# Fitting a minibinder to a helical surface of Lishizhenia glyoxalase

A glutamate stood out on this surface of the glyoxalase from Lishizhenia. It lay in a site rich in arginine and lysine, and in the starting model it was ringed by aromatic side chains from a 70-residue, three-helix minibinder. All structures here were modelled, and the effect of each change on binding was decided by computation, without any measurement.

Target sequence, possibly one domain of the protein: MTNDEHLLALRTFEADIKANKSEVEEFQHRVLRPVLKHLNEKLLALIAQETHFQLLLKKSLPAKEKELELRNFIKKNKHFKFTSIGLTCALFTTEEFEFYLAHKKDLDKRISQMVEERVVSQF

Starting binder: MQELRDNYIDMKIDALFMQKYPAGVINKDDDYYKKYKSFFEGYTEEDLKSAYKYYYNQYKKYEKLLKELQ

Folding the sequences together gives this model.
């Protein structure tokens, strides 16, 4: 089994891509979604070990204000951002990685948005 | 539960992404369009309006289901 075949075998989700209208949106559903699902526990563990994040979770705030503070923390956290993108891209096949490099600026933004939403929805 | 949460996250992201243009009318000069051009350029205005409505309805559907399981 090739390395790409091993990476594809890790994915437990297949998106319905018929509704997508752009190549980047199709890549989001076909590649980013199953890869981020696979990484879910590691992404949560990565941010949860940070002391400042733990302190934000303990604050006695209304839920809406707490969500805003969590989003701001994630947006400003360059270490978590670039680590999350790196973990995600490491699981792309060779063809997917070539596509990623061709659309890197847009996909880095999209990965960061998806990771932020994933963290906020689960804490 | 995790598959339901994954569906929620994806539909929410797409709905929020498209909520800037709920009627499908794009302002190609605004910074938001320029930032996300690669996601919008394949849509007609009618398709964008329909896609937003679809993702928003799905996002609210999954939001409700997650609340019912909590």
């Amino acid at each position: 089994m090739t390395n790409d075949e091993h990476l594809l075998a890790l994915r437990t989700f297949e998106a319905d891509i018929k509704a997508n209208k752009s190549e980047v949106e199709e890549f989001q559903h076909r590649v980013l979604r199953p890869v981020l699902k696979h990484l879910n526990e590691k992404l949560l563990a990565l941010i949860a070990q940070e002391t400042h994040f733990q302190l934000l979770l303990k604050k006695s705030l209304p839920a809406k204000e707490k969500e805003l503070e969590l989003r701001n923390f994630i947006k400003k956290n360059k270490h978590f951002k670039f680590t999350s993108i790196g973990l995600t891209c490491a699981l792309f096949t060779t063809e997917e990685f070539e596509f990623y490099l061709a659309h890197k600026k847009d996909l880095d933004k999209r990965i960061s948005q998806m990771v932020e939403e994933r963290v906020v929805s689960q804490f | 539960m995790q598959e339901l949460r994954d569906n929620y996250i994806d539909m929410k992201i797409d709905a929020l992404f498209m909520q800037k243009y709920p009627a499908g009318v794009i302002n190609k000069d605004d910074d938001y369009y320029k930032k996300y051009k690669s996601f919008f350029e394949g849509y007609t205005e009618e398709d964008l309006k329909s896609a937003y409505k679809y993702y928003y309805n799905q996002y609210k559907k999954y939001e409700k289901l997650l609340k019912e399981l909590q």

The glutamate, target E25, was met by binder F39 from the second helix, Y43 from the following loop and Y55 from the third helix. The binder's first helix ran along target R110, M114, E117 and R118, and also reached Q28, H29 and R33. Each variant was made from the best design so far, called the reference, and compared with it. Mutations always refer to the binder.

## The second helix and its loop

F39M was expected to reduce affinity. The phenylalanine, in the second helix, had packed against target E25 and R110, whereas the methionine variant could not be placed on the target with confidence. Methionine is also hydrophobic, but its flexible chain may have been a poor substitute for a flat ring resting against long charged side chains.

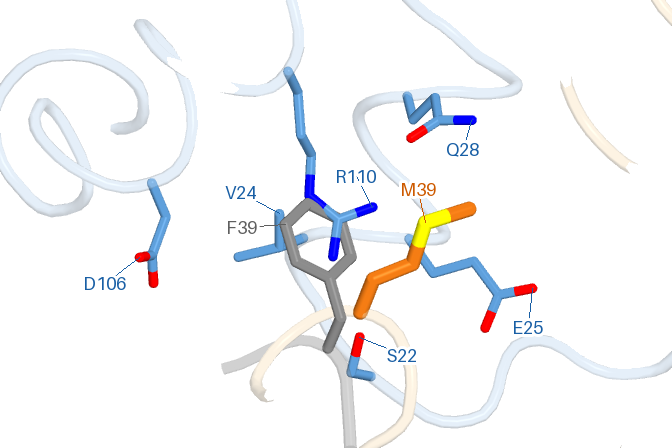
F39M near target E25 and R110, with the old side chain in gray, the new one in orange and target residues in blue. Throughout, dashed lines are the polar contacts of just the one model drawn; only those that persist from model to model count as bonds in the text.

Y36R, in the same helix, was inferior by the score. The tyrosine had only grazed target Q113, and the arginine variant had no dependable binding mode. So light a contact hardly explained the result, although added positive charge may have been unwelcome near the target's basic residues.

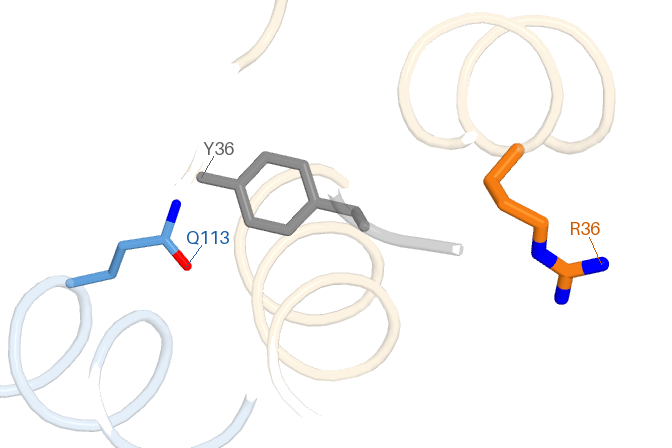
Y36R beside target Q113, with the variant overlaid on the earlier design's pose.

With Y43E, predicted affinity was lower. The loop tyrosine had leaned on target K21 and formed a hydrogen bond with E25. The variant's placement was uncertain, but a glutamate here would bring one negative charge up to another, so repulsion from E25 was a plausible cause.

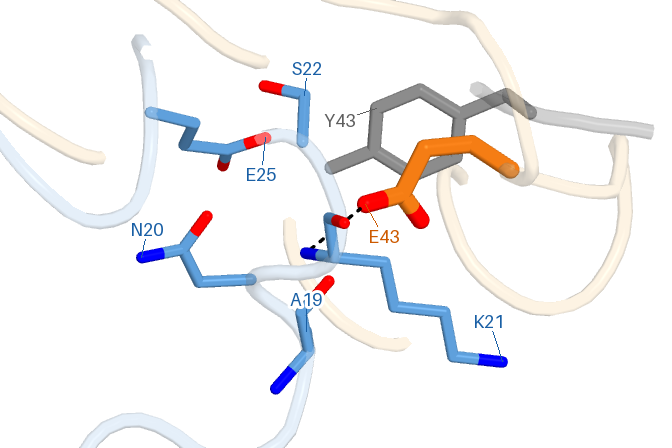
Y43E with target N20, K21, S22 and E25.

## The start of the first helix

R5Y brought a predicted loss. The arginine had lain against target Q122, and with tyrosine the model did not settle on a reliable complex. That contact alone did not show why a ring served less well than a long, flexible chain.

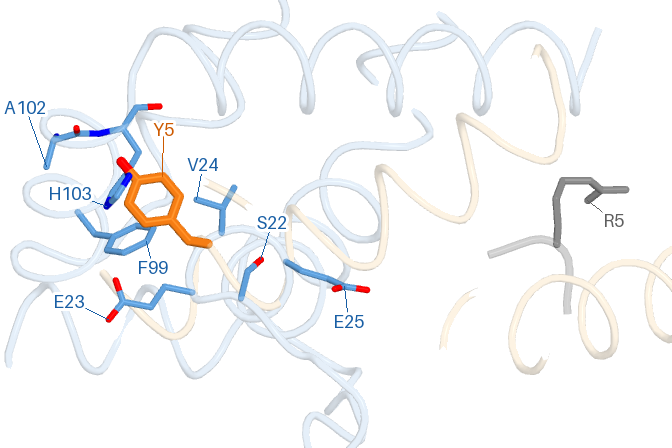
R5Y overlaid on the earlier design's pose, with target residues including E23, V24, F99 and H103.

Next door, D6Q was also expected to reduce affinity. The aspartate had formed a salt bridge with target R118, and the variant's position on the target was left in doubt. Glutamine can form hydrogen bonds but carries no charge, which suggested that the ion pair mattered. The starting design remained the reference.

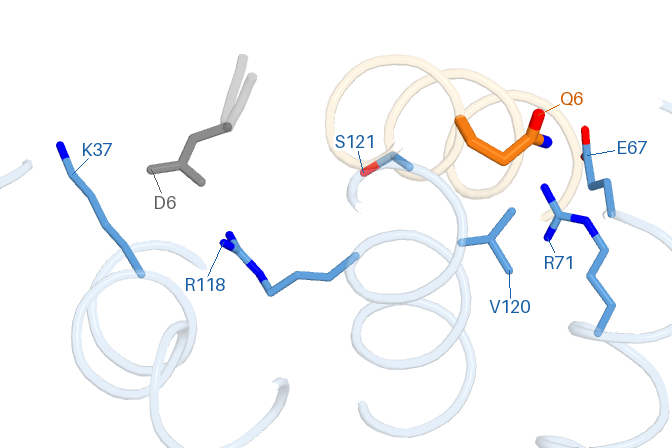
D6Q overlaid on the earlier design's pose, near target K37, R118 and S121.

## The loops and the third helix

Y43R was superior by the score. Where the loop tyrosine had packed on target K21 and hydrogen-bonded to E25, the arginine formed a salt bridge with E25 and a hydrogen bond to the backbone of target N20. Arginine's guanidinium group can donate hydrogen bonds in several directions, which suits such a pair of acceptors. Taken with Y43E, this suggested a preference for positive charge facing E25. Y43R was carried forward in the new reference.

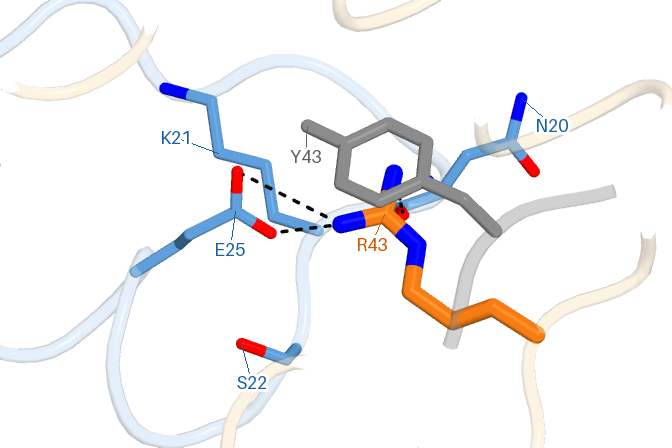
Y43R with target N20, K21, S22 and E25.

Y54K gave a large predicted loss. This third-helix tyrosine had rested on target K18, and no trustworthy complex emerged with lysine. The mutation removed a broad packing surface and may have set two positive charges side by side.

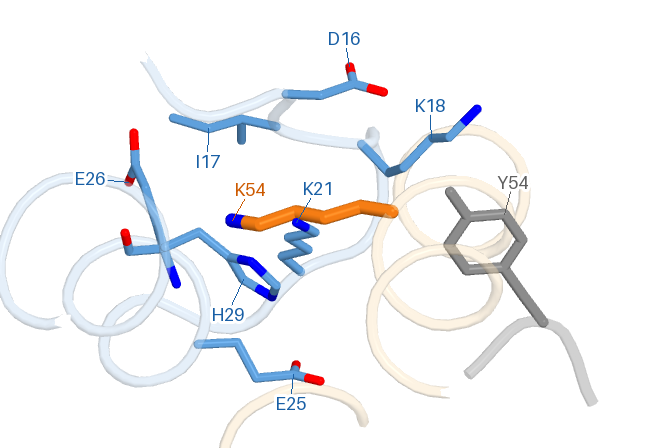
Y54K overlaid on the earlier design's pose, near target I17, K18 and K21.

For A51M, also in the third helix, predicted affinity was much lower. The alanine had made no consistent contact with the target, and the variant could not be positioned reliably. The contacts offered no explanation, though a larger side chain might have crowded its neighbours.

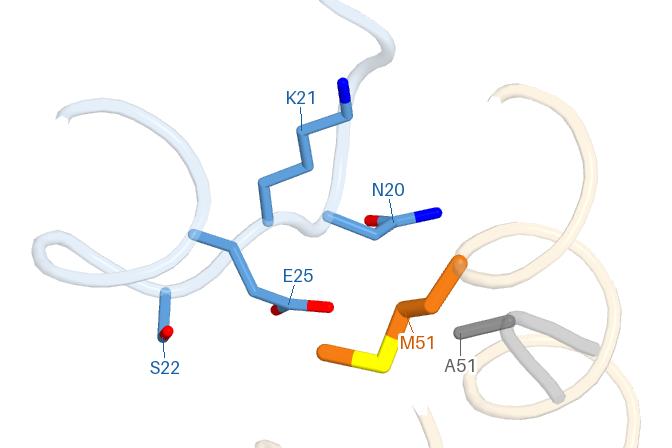
A51M overlaid on the earlier design's pose, with target N20, K21, S22 and E25.

G42N was far inferior by the score. The glycine, just before binder R43 in the loop, had no lasting target contact, yet the asparagine variant lacked a convincing binding mode. Glycine allows backbone shapes that most residues find costly, so the loop's geometry may have been responsible.

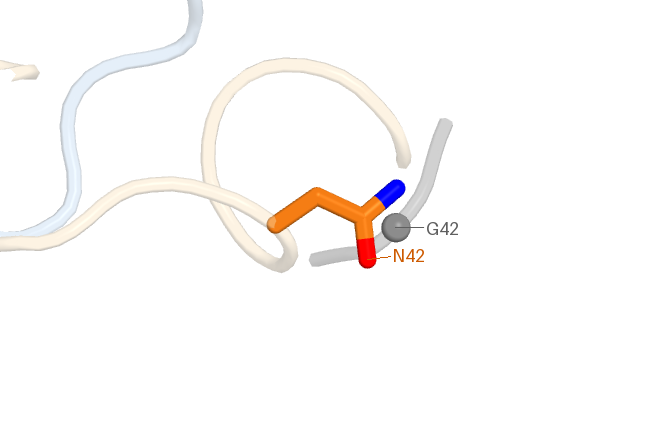
G42N overlaid on the earlier design's pose, with no target residue close enough to be drawn.

N27E, in the loop between the first two helices, was expected to reduce affinity. The asparagine had not steadily touched the target, and the variant's placement was unreliable. Nothing in the contacts accounted for this loss.

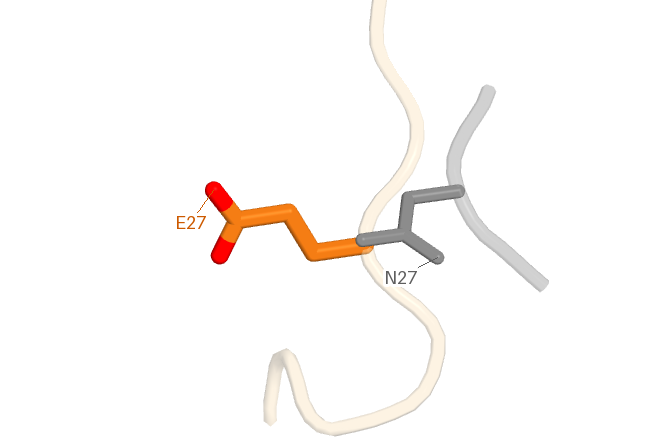
N27E overlaid on the earlier design's pose, with no target residue near enough to appear.

## The middle of the first helix and the neighbouring helix and loop

D10H produced a large predicted loss. This first-helix aspartate had formed a salt bridge with target R33, hydrogen-bonded to Q28 and H29, and packed against H29 and R33. With histidine, no dependable complex was found. A bulkier, mostly neutral ring probably could not stand in for a compact carboxylate in that polar network.

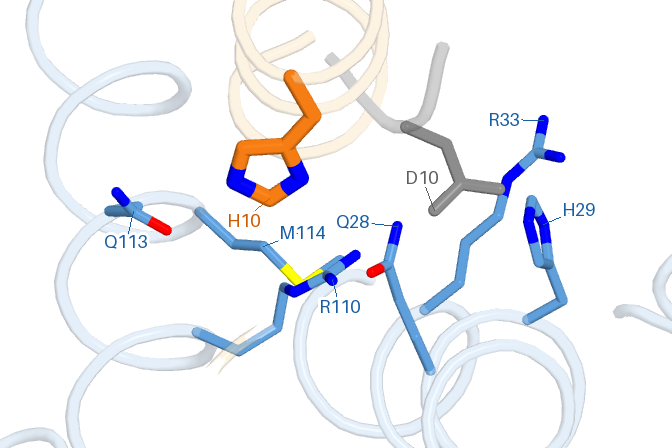
D10H overlaid on the earlier design's pose, among target Q28, H29 and R33.

M11D, S38P and R43Y were made together, and predicted affinity was much lower. Binder M11, in the first helix, had only brushed target H29, while S38, in the second, had hydrogen-bonded to target D106. Binder R43 had held the loop's links to N20 and E25. The variant's position was uncertain. Proline lacks serine's hydroxyl and can distort a helix, and R43Y undid an earlier predicted gain, but the loss could not be divided among the three mutations.

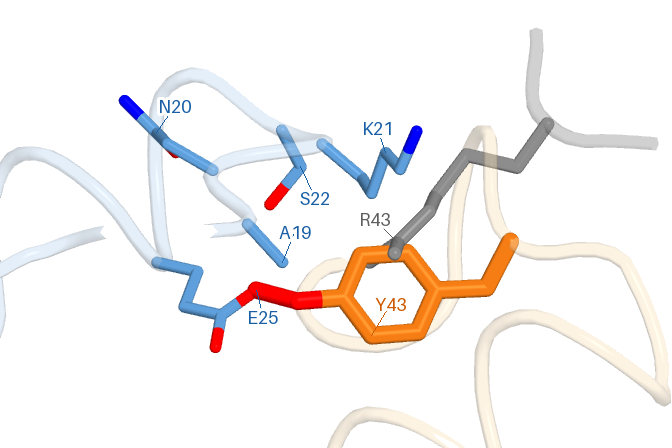
R43Y with target N20, K21, S22 and E25.

G42K was expected to reduce affinity sharply. The loop glycine had no steady target partner to lose, and the lysine variant could not be confidently placed. Since a neutral and a charged replacement both fared badly, a need for glycine's backbone freedom seemed likelier than a charge effect.

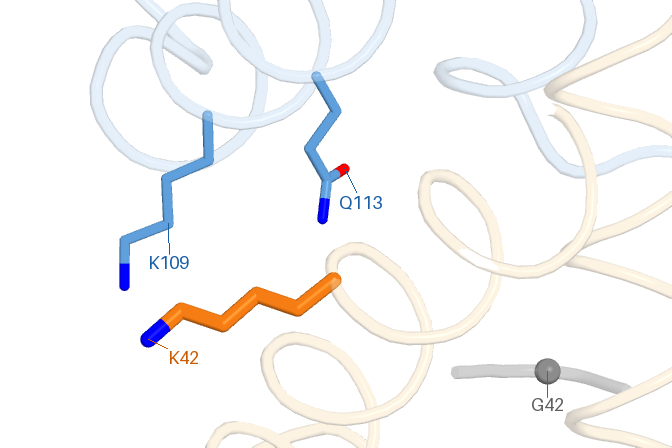
G42K overlaid on the earlier design's pose, with target K109 and Q113.

Y36L was far inferior by the score. In this reference, the second-helix tyrosine had packed against target K109, whereas leucine left the binding mode unresolved. Neither arginine nor leucine had matched tyrosine, which pointed to a role for its ring or hydroxyl, whether against the target or within the binder.

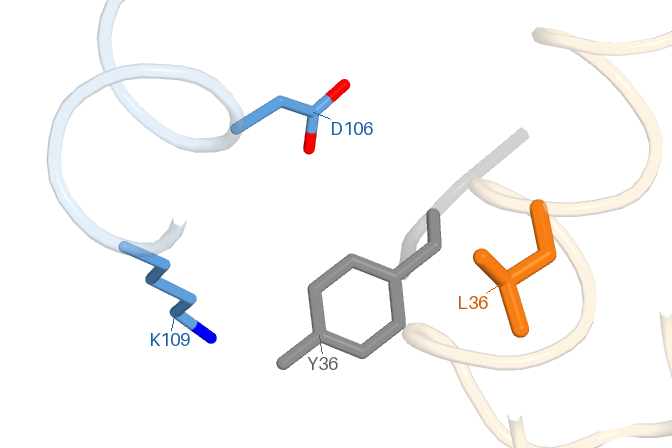
Y36L overlaid on the earlier design's pose, near target D106 and K109.

## The surface around target M114 and R110

With I13T, in the first helix, predicted affinity was higher. The isoleucine had packed on target Q113 and M114. The threonine kept M114 and touched E117 instead of Q113, and the binder shifted on the target. Elsewhere, binder I9 traded target E117 for Q122, and binder D14 gained a salt bridge with R33. Binder R5 lost a contact with target S121, and N7 lost its hydrogen bond to R33. The predicted gain may have come from this reseating more than from any preference for a small polar residue. I13T joined Y43R in the reference.

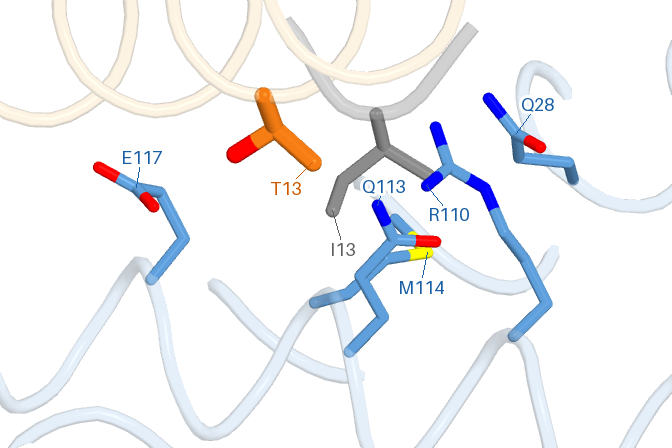
I13T with target Q113, M114 and E117.

The combination of T13K, F39R and Y54H gave a large predicted loss. Binder T13 had packed on target M114 and E117, F39 on V24, E25 and R110, and Y54 on I17. The variant had no reliable placement. It altered packing residues in all three helices and added positive charge near target R110, so several causes were plausible and none was isolated.

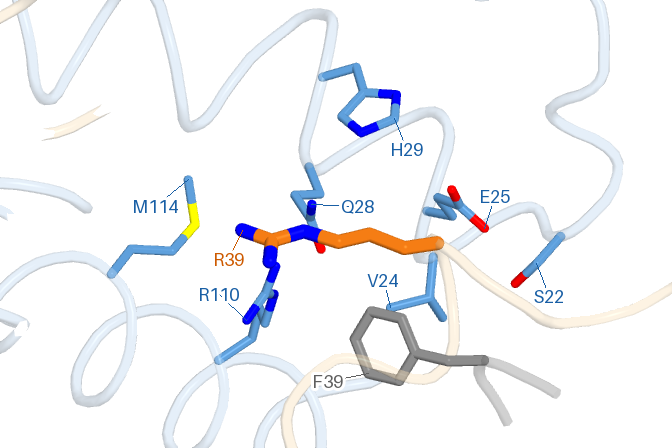
F39R overlaid on the earlier design's pose, near target V24, E25 and R110.

F39L was inferior by the score. The second-helix phenylalanine had spanned target V24, E25 and R110, but leucine reached only E25. Binder D14 also lost its salt bridge with R110 and came close to the like-charged E25. New packing of binder Y8 on target S121 and binder L16 on E117 apparently did not compensate. As with methionine, hydrophobic character alone seemed insufficient without the ring's breadth.

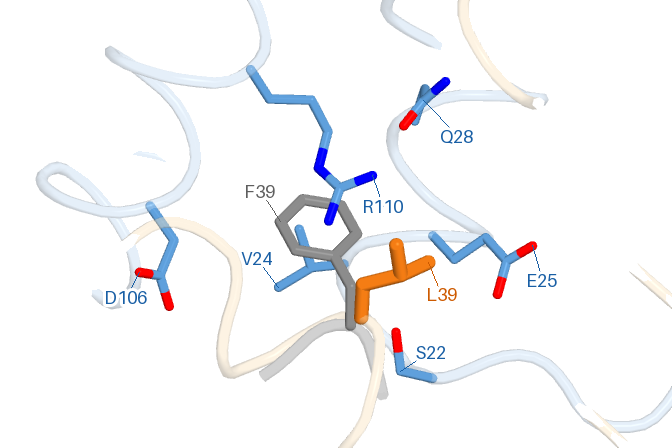
F39L with target V24, E25 and R110.

T13F, D14S and L16R, all in the first helix, were together expected to enhance affinity greatly. The threonine had packed on target M114 and E117, and the phenylalanine extended that coverage to R110 and Q113. The serine kept the aspartate's hydrogen bond to target Q28 but gave up the one to H29 and the salt bridges with R33 and R110. The leucine had scarcely reached target R71 and E117, while the arginine formed a salt bridge with E117, despite lying near the like-charged R71.

Elsewhere, binder N7 regained its hydrogen bond to target R33, D10 its salt bridge with R33, and I9 its packing on E117. Binder F39 lost touch with V24. Broader packing and the new ion pair may have outweighed the lost bonds, but no variant separated the three mutations. All were carried forward.

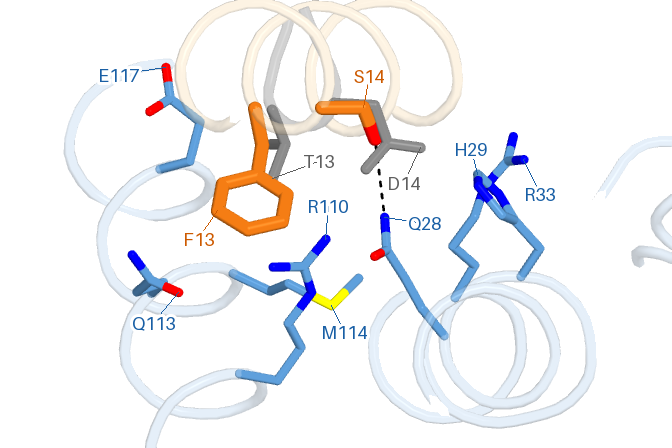
T13F and D14S among target Q28, R33, R110, Q113, M114 and E117.

## The whole interface

That variant was the best overall. It differed from the start by I13F, D14S, L16R and Y43R, was far superior to it by the score, and had a confidently modelled interface.

Final binder: MQELRDNYIDMKFSARFMQKYPAGVINKDDDYYKKYKSFFEGRTEEDLKSAYKYYYNQYKKYEKLLKELQ

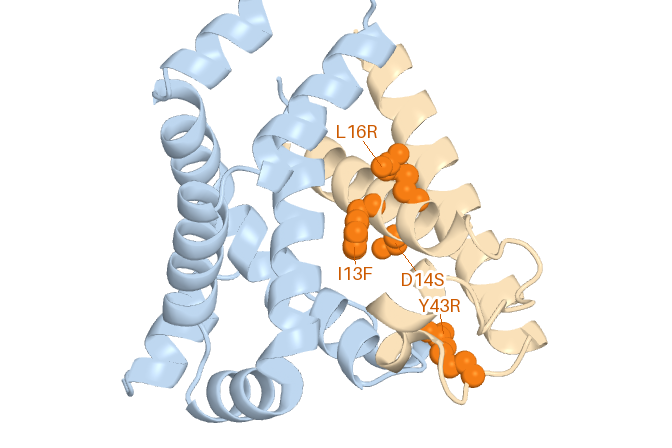
The final complex, with the target in pale blue, the binder in pale orange and side chains that differ from the start as orange spheres.

Around target E25, the predictions favored an arginine at binder position 43 for charge pairing and a phenylalanine at 39 to bridge E25 and R110. Binder Y55 hydrogen-bonded to E25 and H29, though it was never varied. Tyrosine was preferred to the alternatives tried at 36, where it met target K109 and Q113, and at 54.

Along the first helix, the predictions favored aspartates at 6 and 10 opposite target R118 and R33, and arginine over tyrosine at 5. They also favored, as a set, an aromatic ring at 13 over target M114, a small polar residue at 14 beside Q28, and a positive side chain at 16 facing E117.

The changes to avoid, by the same predictions, were negative charge at binder position 43, loss of the acids at 6 and 10, and non-aromatic residues at 36, 39 or 54. Binder N27, G42 and A51 were also better left alone, even without steady target contacts. Overall, the modelled site preferred complementary charges at specific positions, with aromatic rings laid against its long side chains.